Designing a minibinder for ribosome-binding factor A

The target was ribosome-binding factor A from the Bacteroidota/Chlorobiota group: MESKRQQKVSRQLQKDLSEIFQREVPHLFNGAFITVTSVRVSPDLSVARVYLSFLASKNKQLLLETIQEKGKVIRQHLGDRVRHQLRIVPELNFFLDDTAEYADKMDKLFSGLDIPPAPAEDDEDNE

The starting binder was: HSEEEEERRLARKYKREARRAYREQLRAARKLLRRAKRAGRRKAIRILREMMRMVRIQQHKLRTEDFNAAQLKRKLRVARRFARKLRAKAAQ

This is the structural model for those sequences.
């Protein structure tokens, strides 16, 4: 269970990182649509775990590795936004949010699923 | 730490419930797969096999990776949503 302070900082970081990915560094990732689905900060606010979803990306693990490689650049952009609000700029660790990716892929599979209604194989006379 | 104890308790609860919801997804998908095979619907068979493969990957990750309670709660919510969708399809 996170403290109220951790929750406030997590929401701030999620907003700032979303804007950074969308507006400041989209060119680094070939225009991939990167969604920040959640942020978890450590109790001392020194480390942030950033969970990402990639819409329509074919190689999500490679994109994640690229984002991690650019982590210093992303953290510099974050620092410019939050340095006067936070005592330290947290280190960023990026993770694939595979729950969102699972949901997206399952929804696509459902849209293509066409199965005839159940046959009256066993007439349910007493049930 | 009391907060850490509560976090672990919630994580265990959500993990158990997510595991059950994944099993419900597989159960419903297997029903639909049998129906698709009987109807000769090759595309539906392929889609259902892919769905089942994806659910099994989620089960494996749930067993082998560390997730906190908030992540597990979100996994549970999604797993229940697809369990409901698959069960509804199977009931048609």
């Amino acid at each position: 269970m996170e403290s109220k302070r951790q929750q406030k900082v997590s929401r701030q970081l999620q907003k700032d990182l979303s804007e950074i990915f969308q507006r400041e560094v989209p060119h680094l990732f070939n225009g991939a649509f990167i969604t920040v689905t959640s942020v978890r900060v450590s109790p001392d606010l020194s480390v942030a775990r950033v969970y990402l979803s990639f819409l329509a990306s074919k190689n999500k693990q490679l994109l994640l590795e690229t984002i991690q490689e650019k982590g210093k650049v992303i953290r510099q952009h974050l620092g410019d936004r939050v340095r006067h609000q936070l005592r330290i700029v947290p280190e960023l660790n990026f993770f694939l949010d595979d729950t969102a990716e699972y949901a997206d892929k399952m929804d696509k599979l459902f849209s293509g699923l066409d199965i005839p209604p159940a046959p009256a194989e066993d007439d349910e006379d007493n049930e | 730490h009391s907060e850490e104890e509560e976090e672990r308790r919630l994580a265990r609860k959500y993990k158990r419930e997510a595991r059950r919801a994944y099993r419900e997804q597989l159960r419903a998908a297997r029903k639909l797969l049998r129906r698709a095979k009987r109807a000769g619907r090759r595309k539906a068979i392929r889609i259902l096999r892919e769905m089942m493969r994806m659910v099994r990957i989620q089960q494996h990750k749930l067993r082998t990776e560390d997730f906190n309670a908030a992540q597990l709660k979100r996994k549970l919510r999604v797993a229940r949503r697809f369990a409901r969708k698959l069960r509804a399809k199977a009931a048609q």

All structures and binding effects described here were predicted by computation, and none was measured in an experiment.

The first step made the binder replacements E3A and N68P, and predicted binding was unchanged. Position 3 stayed free of the target, while loop position 68 went from grazing target R40 to resting on Y51. Binder V55 and K75 lost contacts, possibly offsetting that gain. The starting sequence remained the working design.

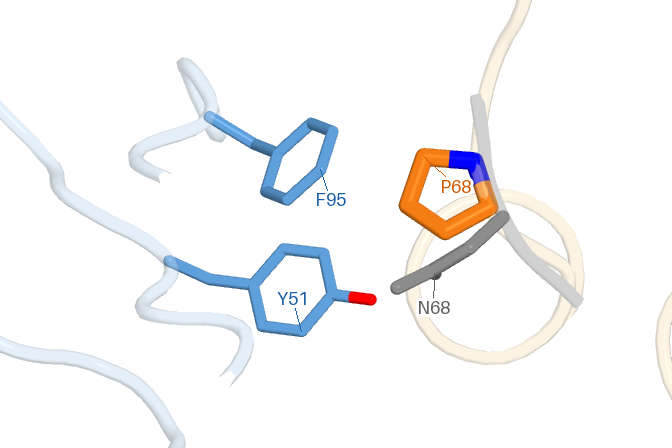
N68P near target Y51 and F95, with the old binder overlaid on the new pose, the old side chain gray, the new one orange and target residues blue. In every panel, a dashed line is a polar contact in that particular model; only those that persist from model to model count as bonds in the text.

M54L, N68W and R74T also left computed binding about level. In helix 2, leucine covered target Y102, K105 and M106 as methionine had. The tryptophan only brushed target Y51, and the threonine gave up a salt bridge to target D97.

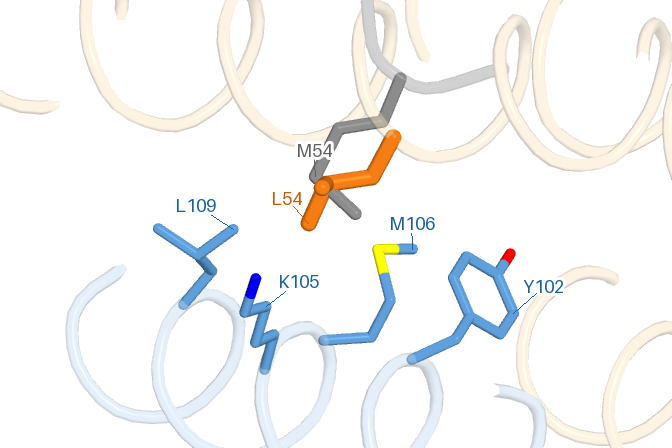
M54L beside target Y102, K105, M106 and L109.

With Q71I, F82H and A88R in helix 3, predicted binding improved, and all three entered the working design. Where glutamine had skimmed target Y51, isoleucine packed against S38, Y51 and D97. Histidine lost phenylalanine's contacts with target Y102 and A103, but kept M106 and F110 and hydrogen-bonded to D107. Position 88 made no lasting contact. Either the new packing or the hydrogen bond could explain the gain.

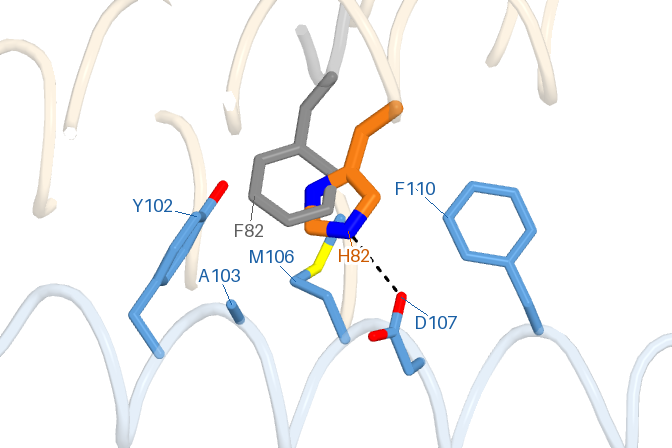
F82H among target Y102, A103, M106, D107 and F110.

Next came M54E, I71Q and K75I, and computed binding went down. The glutamate formed a salt bridge with target K105 but left M106. Restoring glutamine undid the packing at position 71, and removing K75 cost a salt bridge to target D98 and a hydrogen bond to T99. These losses apparently outweighed the new charge pair.

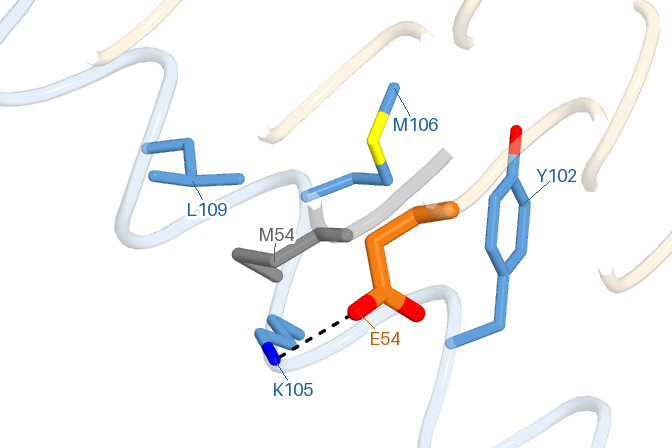
M54E with target Y102, K105, M106 and L109.

E4Y and N68P together were expected to help, and both were kept. In helix 1, tyrosine traded a salt bridge with target R40 for packing on P43, while the loop proline traded a hydrogen bond with target S38 for packing on Y51. Ring-against-ring contact may suit both sites, although N68P had brought no net gain alongside E3A.

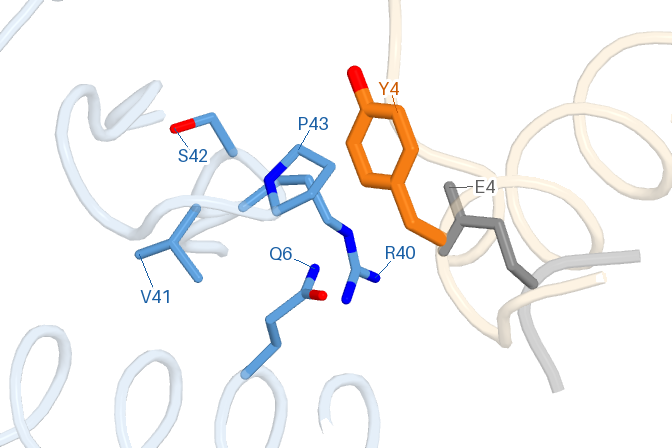
E4Y near target Q6, R40, V41, S42 and P43.

Predicted binding was greatly reduced by Y4F, R34H, Q58W and R81Y. Phenylalanine no longer held target P43, tryptophan lost glutamine's hydrogen bond to target D98, and tyrosine broke the salt bridge to target D107. Position 34 stayed out of contact. Depriving these acidic residues of polar partners was a plausible cause.

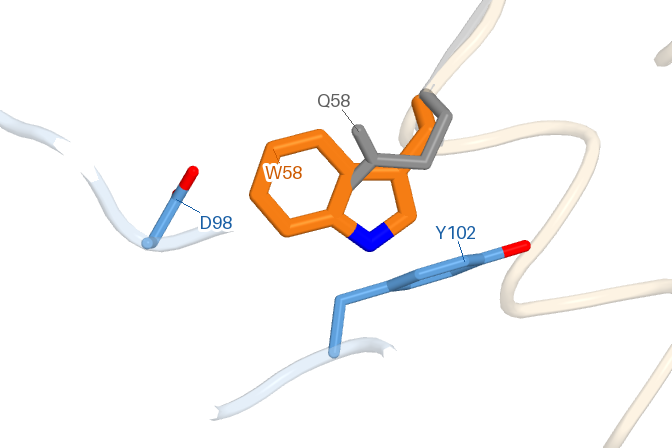
Q58W beside target D98 and Y102, with the old binder overlaid on the new pose.

R38L and I71T lowered computed binding. Leucine could not maintain arginine's salt bridges to D122 and E124 in the target's acidic tail. Threonine, smaller and more polar than isoleucine, lost target Y51 and hardly reached S38 and D97. Either loss could have been responsible.

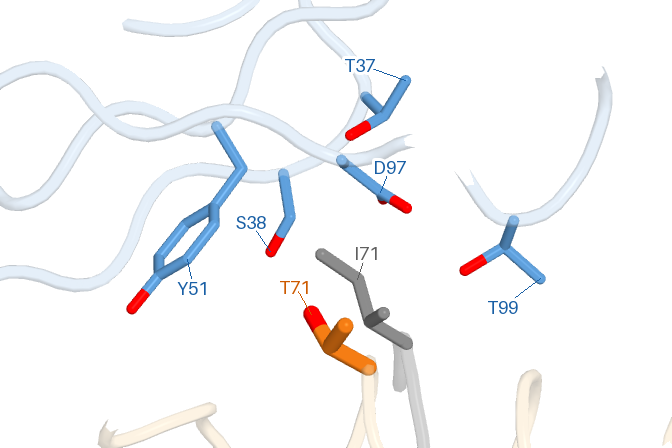
I71T near target T37, S38, Y51, D97 and T99.

After R41Q and P68N, computed binding went down sharply. Loop position 41 still lay against target P116 but lost its salt bridge to D114. Asparagine kept target Y51 and added a hydrogen bond to S38, so the contacts did not readily explain so large a drop.

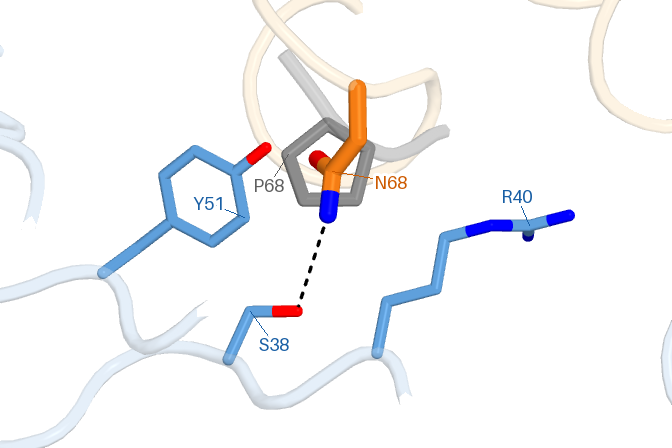
P68N with target S38, R40 and Y51.

The combination of E7Q, M51V and K61G was expected to hurt badly. Position 7's salt bridge to target R40 became a hydrogen bond, and glycine, which also tends to destabilize helices, removed a bridge to target D98. Valine still reached target M106, L109 and F110, making the lost charge pairs the more visible suspects.

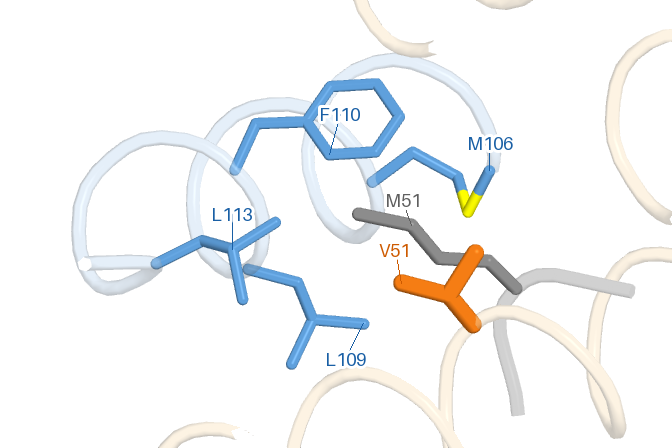
M51V against target M106, L109, F110 and L113.

E3A, R34G, M54L and K89L improved predicted binding and were carried forward. At position 89, contact shifted from target L113 to F110, a natural partner for leucine. Alanine kept target S3 but left Q7, position 54 kept its neighbors, and position 34 still had none. Binder Y4 and R8 also settled against target R40, and binder F67 against target Y51. The benefit could not be assigned to one replacement.

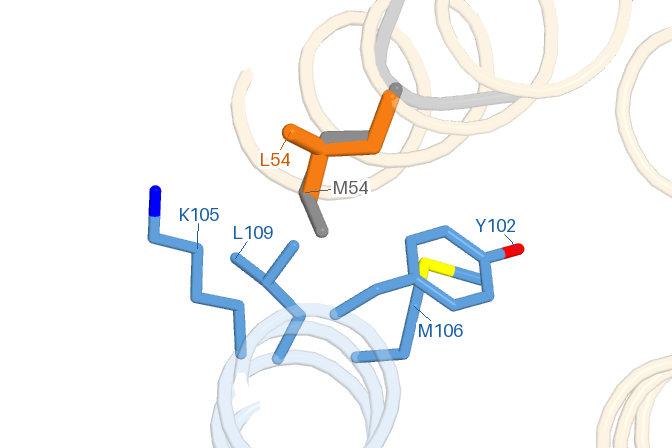
M54L alongside target Y102, K105, M106 and L109.

K75F and R88K strongly reduced predicted binding. Phenylalanine still touched target T99 but could neither hydrogen-bond to it nor pair with D98. Binder Y4 and Q58 lost contacts too. Since position 88 stayed positive and away from the target, losing K75 was the likelier cause.

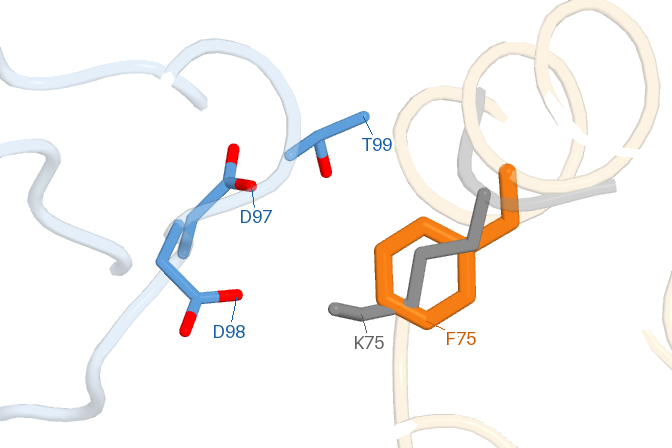
K75F beside target D97, D98 and T99.

Computed binding fell with Y4I, A11Q, R41H and L48V. Isoleucine abandoned tyrosine's site on target R40, S42 and P43, and position 11 lost its faint touch on R40. Histidine dropped the bridge to target D114, while the shorter valine reached target L113 but not I115. The interface thus thinned in several places at once.

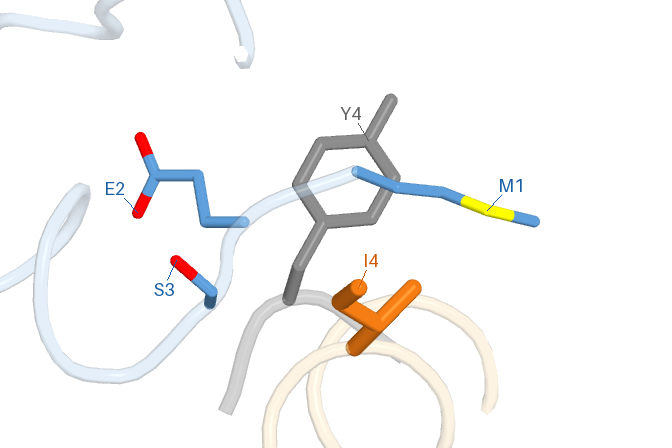
Y4I near target M1, E2 and S3, with the old binder overlaid on the new pose.

Pairing K75F with H82L produced a large reduction in predicted binding. Position 75 again lost its polar bonds to target D98 and T99. Leucine gained target Y102 but gave up histidine's hydrogen bond to D107. The repeated drop with K75F strengthened the inference that this acidic stretch favored lysine.

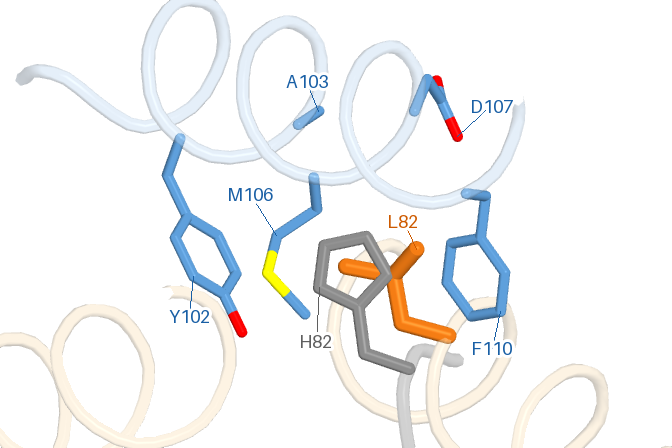
H82L among target Y102, A103, M106, D107 and F110.

Y4L, R8Q, F67R and A70W sent computed binding far down. Positions 4 and 8 came away from the target, and position 67 exchanged its hold on target R40 and Y51 for a hydrogen bond to the L96 backbone. Tryptophan now lay on target R40 and Y51, perhaps competing with the binder loop for that surface.

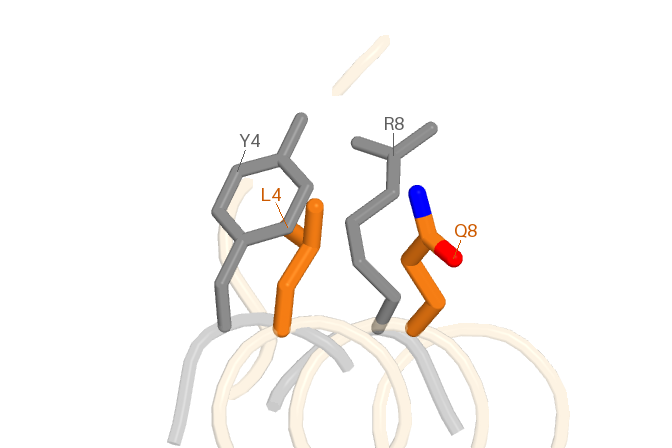
Y4L and R8Q, with the old binder overlaid on the new pose and no target residue near enough to draw.

With A3D and R41Q, predicted binding was essentially unchanged, and neither was kept. Aspartate spread along the target's N-terminus, hydrogen-bonding to the backbone of K4 and R5, while glutamine again lost the bridge to target D114. Either the effects cancelled or that bridge mattered little, which would point to P68N in the earlier drop.

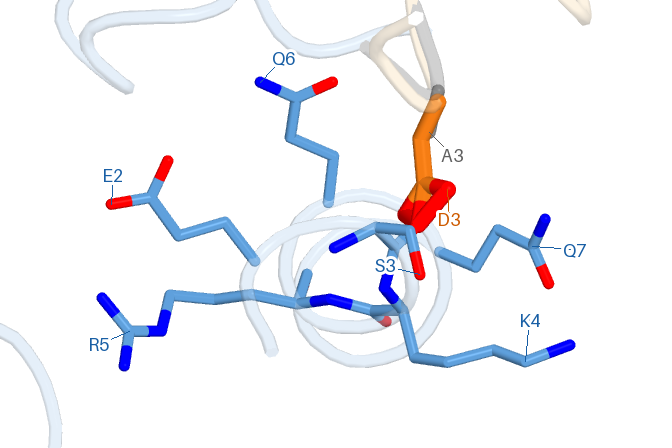
A3D beside target E2, S3, K4, R5, Q6 and Q7.

A3I, E7D, D66N and V78Y were expected to hurt considerably. Isoleucine moved to target M1 and E2, and aspartate preserved position 7's bridge to target R40. Neutral asparagine lost position 66's bridge to that arginine and its backbone bond to target Y51, and neighboring binder F67 lost its contacts. Tyrosine touched target T99 instead of Y102. Loosening of the loop may have contributed.

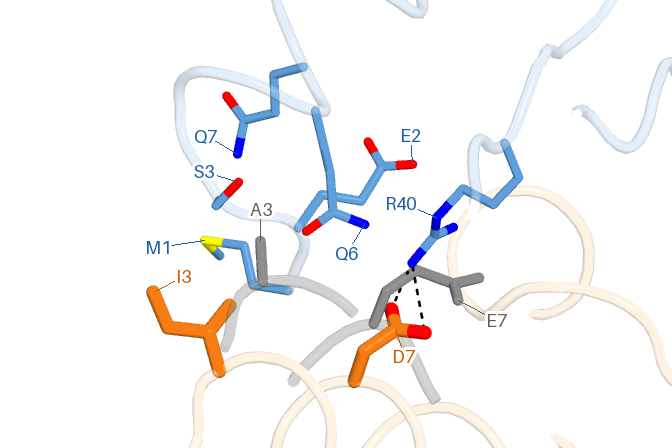
A3I and E7D near target M1, E2, S3, Q6, Q7 and R40.

R41Y and A70H reduced predicted binding substantially. Tyrosine lay along target D114, I115 and P116 without a salt bridge. Histidine hydrogen-bonded to target S38 and R40, but binder Y4 lost its packing on R40 and P43. As with tryptophan, a larger residue at position 70 may have disturbed better contacts nearby.

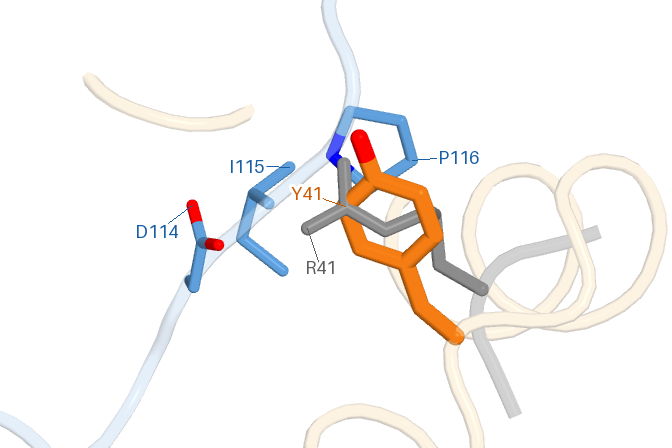
R41Y with target D114, I115 and P116.

Under R35Q, K61R, I71A and K85L, computed binding dropped steeply. Glutamine released the target loop from I115 to A118, and alanine lost all of position 71's packing. Arginine retained the bridge to target D98 and added L96, and leucine stayed on target F110, so positions 35 and 71 seemed the likelier causes.

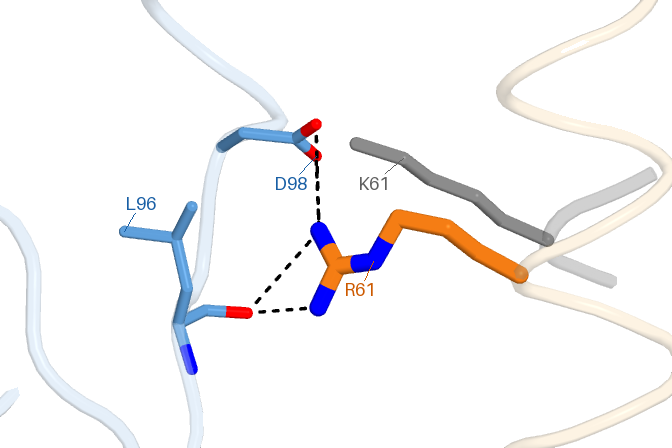
K61R beside target L96 and D98.

The best design overall carried E3A, E4Y, R34G, M54L, N68P, Q71I, F82H, A88R and K89L, and its predicted binding was greatly improved over the start. Its sequence was: HSAYEEERRLARKYKREARRAYREQLRAARKLLGRAKRAGRRKAIRILREMMRLVRIQQHKLRTEDFPAAILKRKLRVARRHARKLRRLAAQ

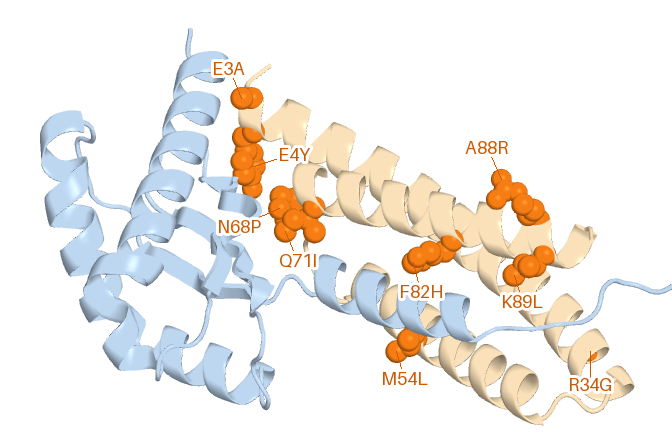
The final complex, with the target pale blue, the binder pale orange and side chains that differ from the start as orange spheres.

The predictions favored a largely nonpolar face against target Y102 through I115, supplied by binder L32, I47, L48, M51, L54, V78, L86 and L89. Around it they favored partners for the target's acids: binder Q58, K61 and K75 for D98, and binder R81 and H82 for D107. Binder R35 held the target loop beyond. On the target's strands and nearby loop, the preferred binder residues were tyrosine at 4, acids at 7 and 66, phenylalanine at 67, proline at 68 and isoleucine at 71.

Because replacements came in groups, these individual preferences remained inferences. The predictions argued most consistently against a hydrophobic residue at binder position 75, a smaller or polar one at 71, a bulky one at 70, and giving up the tyrosine at 4.